Binder design against a DUF1090 domain-containing protein

The target is a DUF1090 domain-containing protein from Collimonas sp. OK307.

Target sequence: MLRRVGSSFCPRVVEFGVGKKTGPPYTTDVKNVYTKKGNMKIKLIAPIISLSMLIAGYAHADTVSCATKAGQIQTQLDIAKKAGNANQVAGLGKALKETQQHCTDARQNQRAEEKVREKQGDVAEARQDISKAEASLRVAQAKGDTKKIQKAQKKLTEKQGKLQEAQEELRGAQADLAALKG

Starting minibinder sequence: SDYNEFLDSKVAMLKKKIKELEKYIEFLRDAIDDGPSEEDEEELEMAKEMLANAKANLAYYEFLQ

Co-folded model of the target and the binder:
Amino acid sequence: MLRRVGSSFCPRVVEFGVGKKTGPPYTTDVKNVYTKKGNMKIKLIAPIISLSMLIAGYAHADTVSCATKAGQIQTQLDIAKKAGNANQVAGLGKALKETQQHCTDARQNQRAEEKVREKQGDVAEARQDISKAEASLRVAQAKGDTKKIQKAQKKLTEKQGKLQEAQEELRGAQADLAALKG
Amino acid sequence: SDYNEFLDSKVAMLKKKIKELEKYIEFLRDAIDDGPSEEDEEELEMAKEMLANAKANLAYYEFLQ
């Protein structure tokens, strides 16, 4: 159950009462996510609007020319109509109208450049996390604490995986920008 | 326009939520390593589902941008 809400039907509240945690990370602002089990069930509406995995493929083309974007939105709109998804039809229809009326290729180029910079920042952050994990491993090795060594090695491996993911996303953003610039 | 500002706000909010969830998941994994708990493992699975949903929502709003 979560900390400060009706726990009779919900899992634990996200706050300090989650258990024997001693670290500060769960004190970051996730409380609204865990206030109630019912709040987690609100995700039901999000998948309808976002339509998640069926549309995930178009995430690779979110920084394209305005003409291409309008075509992609029209394709997803046609799919949503055939599936009978009224909420998605409404959202995509609005997106199509706004794209046709307001999209500019200059803005799309700017957004692609911003995304490259953002992903470059993510790579830099992941490298910093690796440096911190390496330092923690060295400390554990100096103490000879076998359990702490294993924990530090696992953490380093996890951070290396995050770097690989960030690098893949950066390559994708760079490819999108290159495609826009021709 | 109000529409573009709406999308930008949604994207920013979701990116922040995703980072917070990732840190929370890391914390839960560390806690489980220190002392396995069925409650913590259930919370981890719930947090993973929430992260997946937030990433899907982010992809949708980024597609609309």

All structures and outcomes described here were computed, and none rests on a measured affinity.

The first design carried Y3→E, and predicted binding was much weaker. In the starting binder, Y3 sat on the first helix and lay against target K94 and E98. With glutamate there, the complex could not be placed reliably. Losing a broad ring and bringing a negative charge near target E98 may both have hurt. The starting binder remained the current lead.

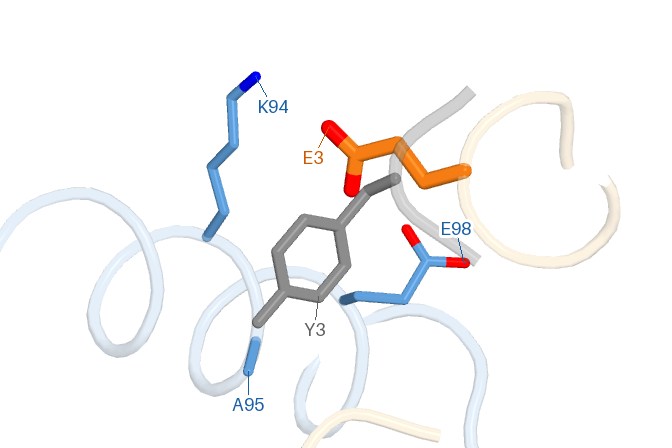
Y3→E is shown beside target K94, A95 and E98, with the old side chain gray, the new one orange and target residues blue. In every panel, a dashed line is a polar contact in that particular model; the discussion ignores those that don't recur across predictions.

With E26→I, computed binding went down. Binder E26, further along the first helix, had formed salt bridges with target K155 and K159. Isoleucine cannot pair with lysines, which probably explains the loss, although the variant's pose was too uncertain to confirm it. The mutation was dropped.

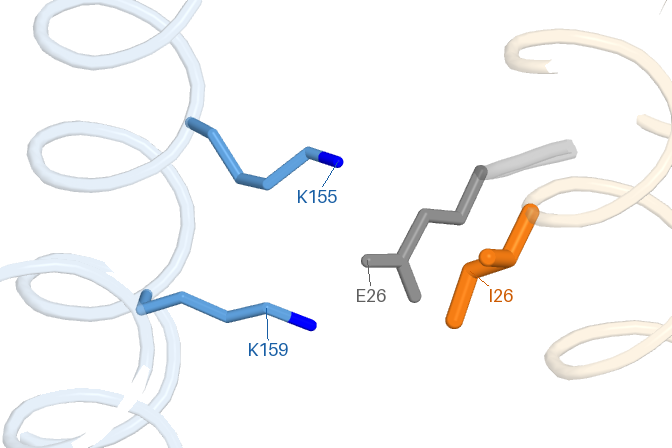
E26→I is shown with target K155 and K159.

K16→F left predicted binding about the same. The binder shifted on the target, but neither side chain at this first-helix position made a lasting contact. The ring apparently found nothing to rest on, and K16 stayed.

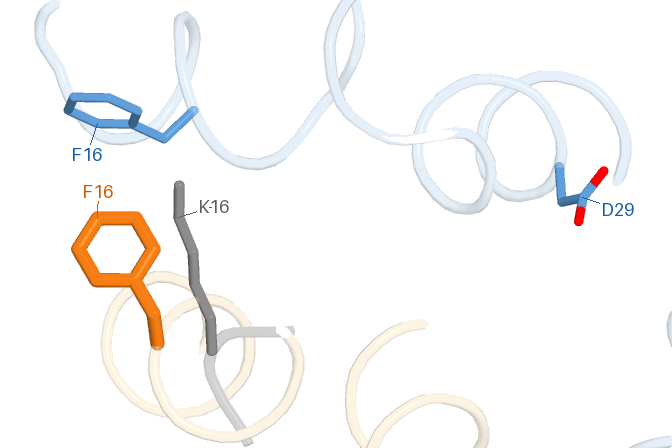
Binder K16→F is shown with the target's F16 and D29.

The predicted effect of F27→Y was positive. Binder F27, in the first helix, had rested against target G23, whereas the tyrosine had no consistent partner and the pose moved. The added hydroxyl may suit an exposed position, but the contacts do not explain the gain. This design became the current lead.

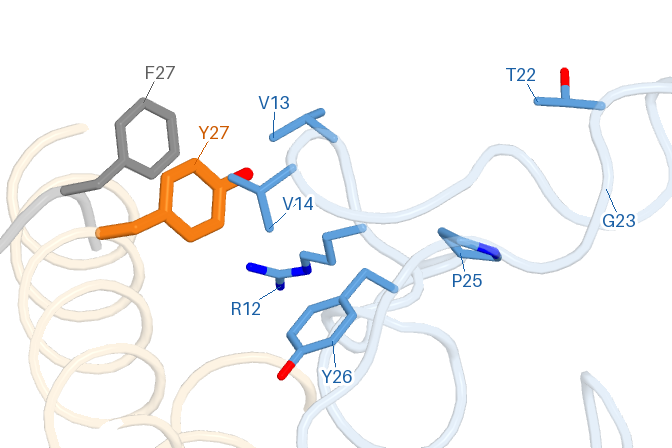
F27→Y is shown near target R12–V14, T22, G23, P25 and Y26.

Y3→M gave weaker predicted binding than the current lead, in which Y3 covered target K94, A95 and E98. In a shifted pose, methionine reached K94 and E98 but missed A95. A flexible chain seems to cover this stretch of target helix less well than a flat ring, so Y3 was kept.

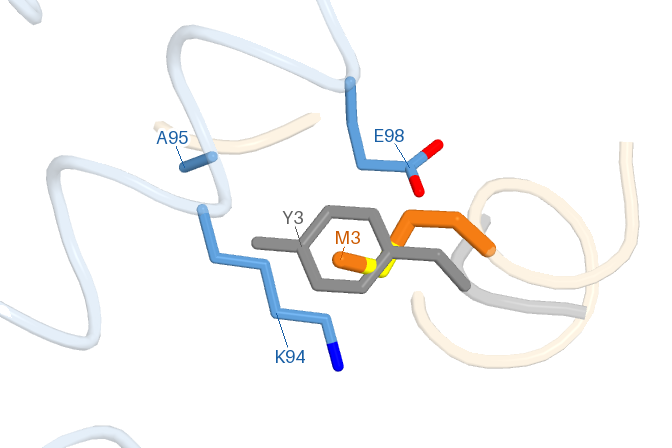
Y3→M is shown with target K94, A95 and E98.

Computed binding fell sharply with Y3→I. Of the tyrosine's three target partners, isoleucine kept only K94. As the binder moved, its E62 came against target D62, its D8 lost a salt bridge to target R107, and its L64 lost a backbone hydrogen bond to target K69. Taken with the glutamate and methionine results, this suggested that the ring's size and shape helped seat the whole binder. The mutation was discarded.

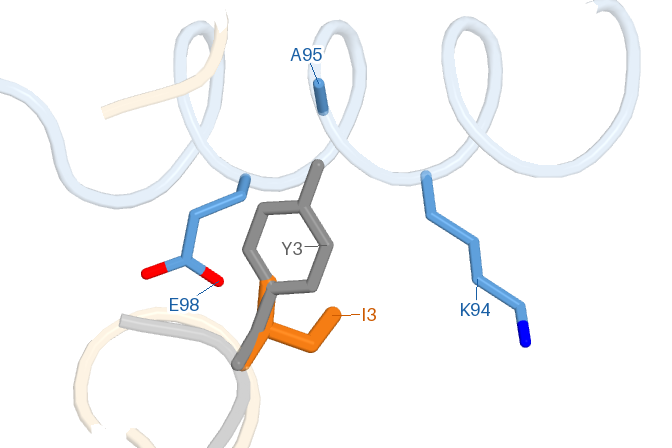
Y3→I is shown with target K94, A95 and E98.

Y61→T made little difference to predicted binding. Neither residue at this position, late in the binder's second helix, held a steady contact with the target, although the pose changed. This tyrosine appeared to contribute little to the interface, and the current lead stood.

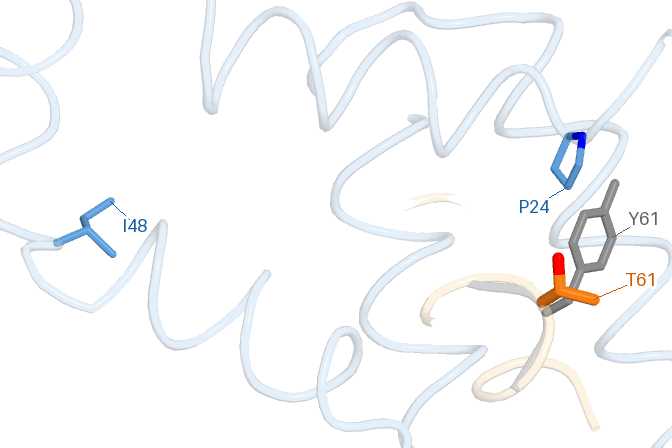
Y61→T is shown with target P24 and I48.

For Q65→Y, the predicted effect was neutral. The binder's C-terminal Q65 had made backbone hydrogen bonds with target K69 and R111, while also lying along R111 and forming another hydrogen bond to it. In a shifted pose, tyrosine still lay against R111 but exchanged those bonds for a backbone bond with target Q108. The two arrangements seemed comparable, and Q65 was retained.

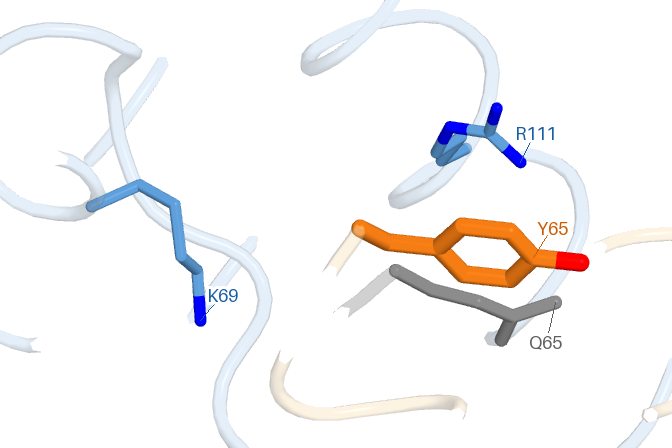
Q65→Y is shown with target K69 and R111.

Computed binding held level with N53→M. Binder N53, in the second helix, had leaned on target I49, while methionine found no regular partner once the pose moved. That contact was probably worth little, and the mutation was not adopted.

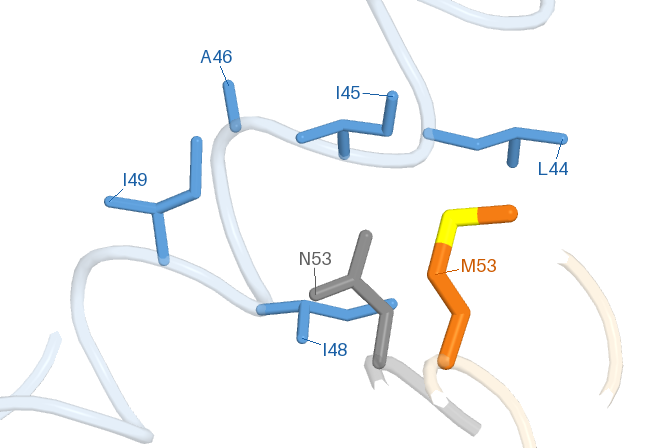
N53→M is shown with target L44, I45, A46, I48 and I49.

L64→K had a strongly negative predicted effect. At the end of the binder's second helix, L64 had sat against target A95 and made a backbone hydrogen bond with target K69. Lysine instead formed a salt bridge with target E98. In the altered pose, binder K23 paired with target E125 and binder F63 gained a backbone bond to K69. However, binder Y3 lost target K94 and E98, and F63 lost target Q72. The new charge pairs apparently could not make up for the disturbed packing, so the current lead was unchanged.

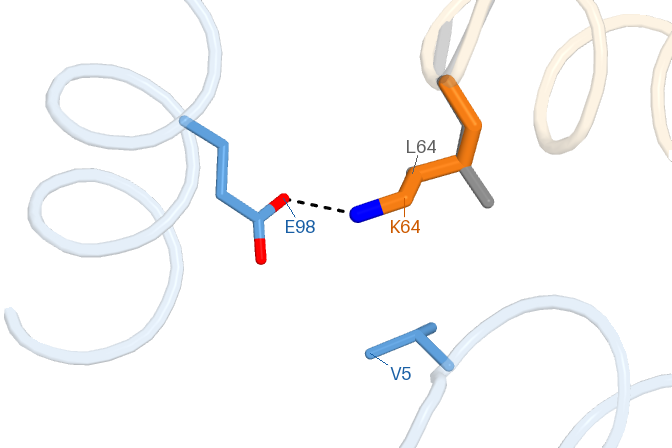
L64→K is shown with target V5 and E98, with the old binder laid onto the new pose.

Predicted binding was stronger with N53→V + L64→I. The pose shifted, and binder V53 only grazed target S50, where the asparagine had touched target I49. Binder I64 preserved both of leucine's interactions, the contact with target A95 and the backbone bond to target K69. Unlike lysine, it kept this position hydrophobic. Neither mutation was tested alone, and the contacts do not reveal the source of the gain. Both were carried forward in the current lead.

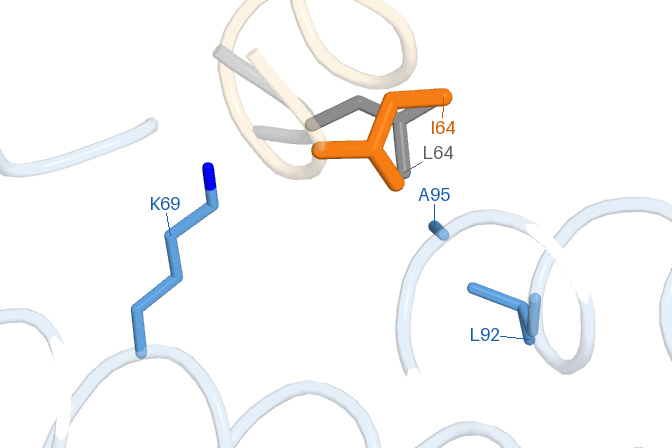
L64→I is shown with target K69, L92 and A95.

N57→G produced no clear change in computed binding. The pose moved, but this second-helix position had no stable target partner before or after. Glycine tends to destabilize helices and offered no evident benefit here, and N57 remained.

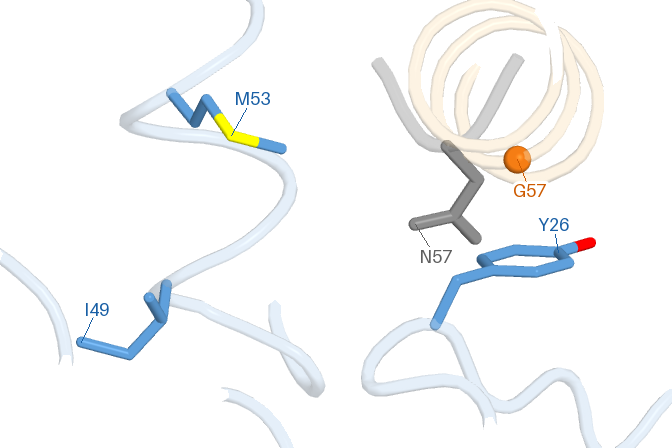
N57→G is shown with target Y26, I49 and M53.

With E20→I + L21→Q, predicted binding was essentially unchanged. Neither first-helix residue had engaged the target consistently in the current lead. In the shifted complex, binder I20 brushed target T27, binder Q21 had no steady partner, and binder M46 met target M40. These additions seemed to count for little, and the pair was set aside.

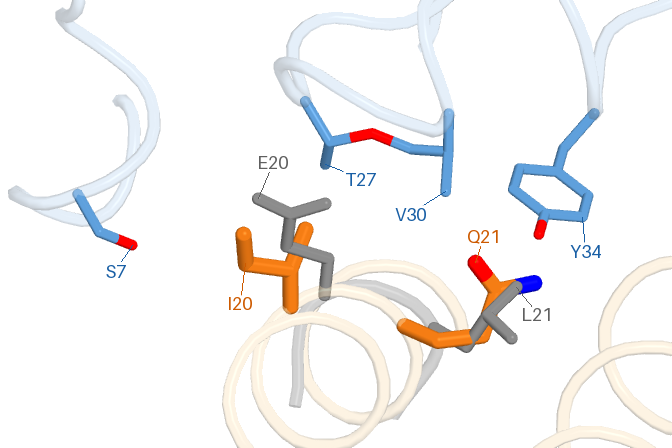
E20→I + L21→Q is shown with target S7, T27, V30 and Y34.

The predicted effect of A59→G was also neutral. Binder A59, in the second helix, had touched target Y58. After a shift in pose, glycine made only glancing contact with target A56 and A61. The methyl group appeared dispensable, but removing it gained nothing, and A59 stayed.

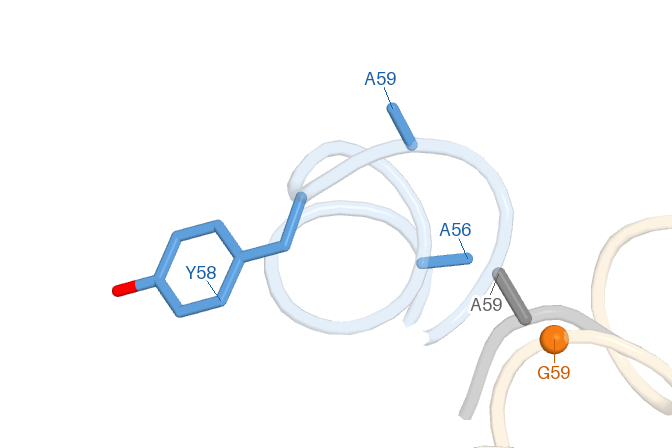
Binder A59→G is shown with the target's A56, Y58 and A59.

F63→V made predicted binding far weaker. Near the end of the second helix, binder F63 had nestled among target Y58, Q72, I73 and Q76. Valine kept only I73 from that set, picking up target I55 and A61 and a backbone bond to target K69 as the pose changed. Binder I64 lost its own bond to K69, and binder E62 pressed against the like-charged target D62. Valine was probably too small to fill the ring's place, and F63 was kept.

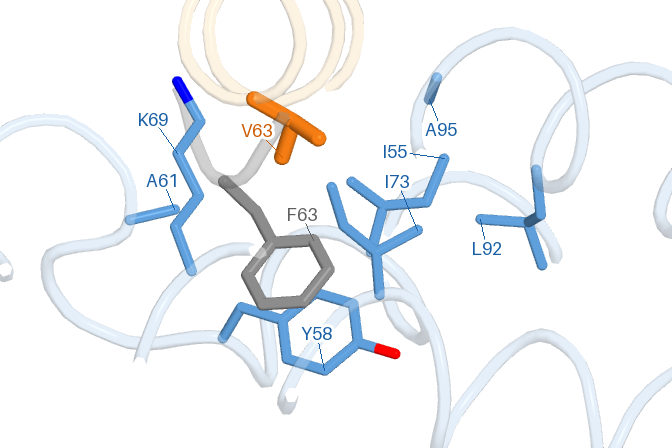
F63→V is shown with target I55, Y58, A61, K69, I73, L92 and A95.

Computed binding went down steeply with E43→D + F63→E. Binder E43, in the second helix, had no persistent target contact, whereas F63 had occupied the site formed by target Y58, Q72, I73 and Q76. The variant yielded no dependable pose. Replacing the ring with a charge in that partly hydrophobic site is the likelier cause, given the valine result, but the two mutations were not separated. Neither was retained.

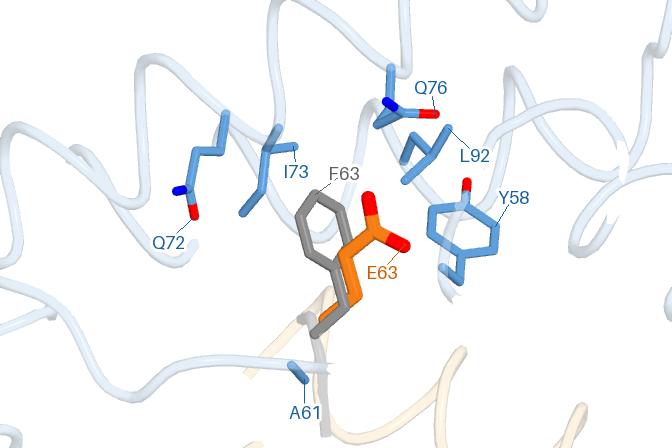
F63→E is shown with target Y58, A61, Q72, I73, Q76 and L92, with the variant laid onto the earlier design's pose.

The predicted effect of E26→R was negative. The salt bridges from binder E26 to target K155 and K159 disappeared, the pose shifted, and arginine settled on no partner. Since both a neutral and a positive replacement had fared worse, the lysine pair seemed to call for an acid. E26 stayed in the current lead.

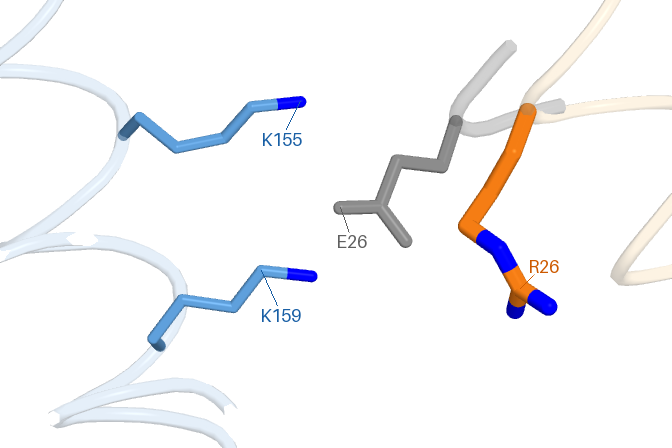
E26→R is shown with target K155 and K159.

With N4→F, computed binding went up. Binder N4, next to Y3 in the first helix, had touched only target R107. Phenylalanine kept that contact and extended to target H102 and C103. In the adjusted pose, binder S1 also reached H102 and binder Q65 gained a backbone bond to R107, while binder D33 lost its salt bridge with target K154. The ring's wider coverage plausibly outweighed that loss, and the mutation joined the current lead.

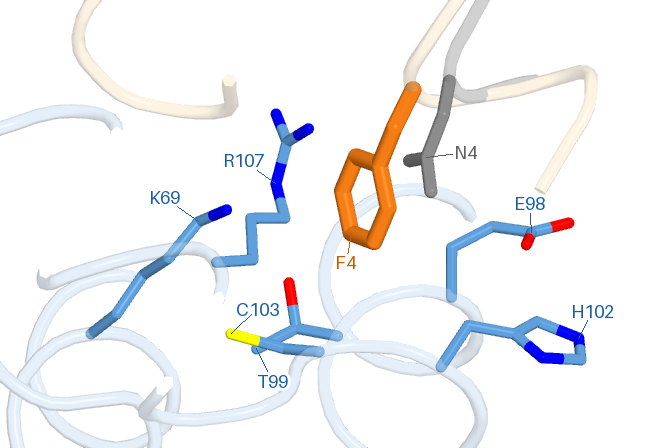
N4→F is shown with target K69, E98, T99, H102, C103 and R107.

The best design overall combined N4→F + F27→Y + N53→V + L64→I. Its predicted binding was much stronger than that of the starting binder, and its interface was modelled with confidence.

Final sequence: SDYFEFLDSKVAMLKKKIKELEKYIEYLRDAIDDGPSEEDEEELEMAKEMLAVAKANLAYYEFIQ

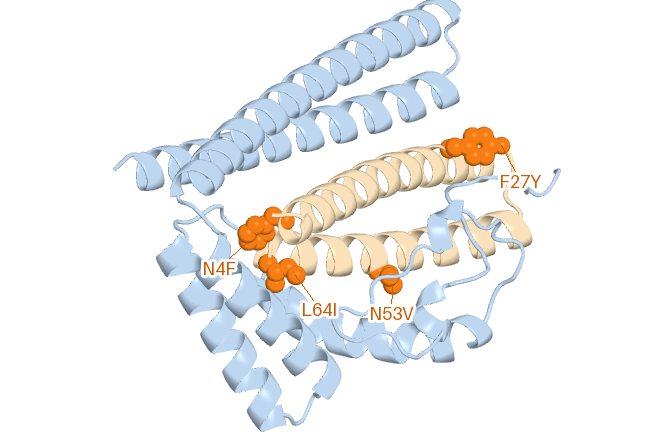
The whole final complex is shown with the target pale blue, the binder pale orange and the side chains that differ from the start as orange spheres.

For this target, the predictions favor aromatic side chains near both ends of the binder. Y3 covers target K94, A95 and E98, F4 lies against target H102, C103 and R107, and F63 sits among target Y58, Q72, I73, Q76 and L92. Binder position 64 appears to need a hydrophobic residue such as leucine or isoleucine beside target A95, with its backbone bonded to target K69. Position 26 is best kept acidic, facing target K155 and K159.

The final model also pairs binder D8, D30, D34 and E42 with target R107, K155, K151 and K37, respectively, along with binder K15 with target E118 and binder K19 with target D122 and E125. None of those binder residues was mutated, so their importance is untested. Y27 and V53 belong to the favored design without a clear structural explanation, while the mutations tried at binder positions 16, 20, 21, 57, 59, 61 and 65 had little predicted effect. The predictions argue against replacing the rings at 3 or 63 with smaller or charged side chains, removing the acid at 26, or trading the hydrophobic contact at 64 for a salt bridge.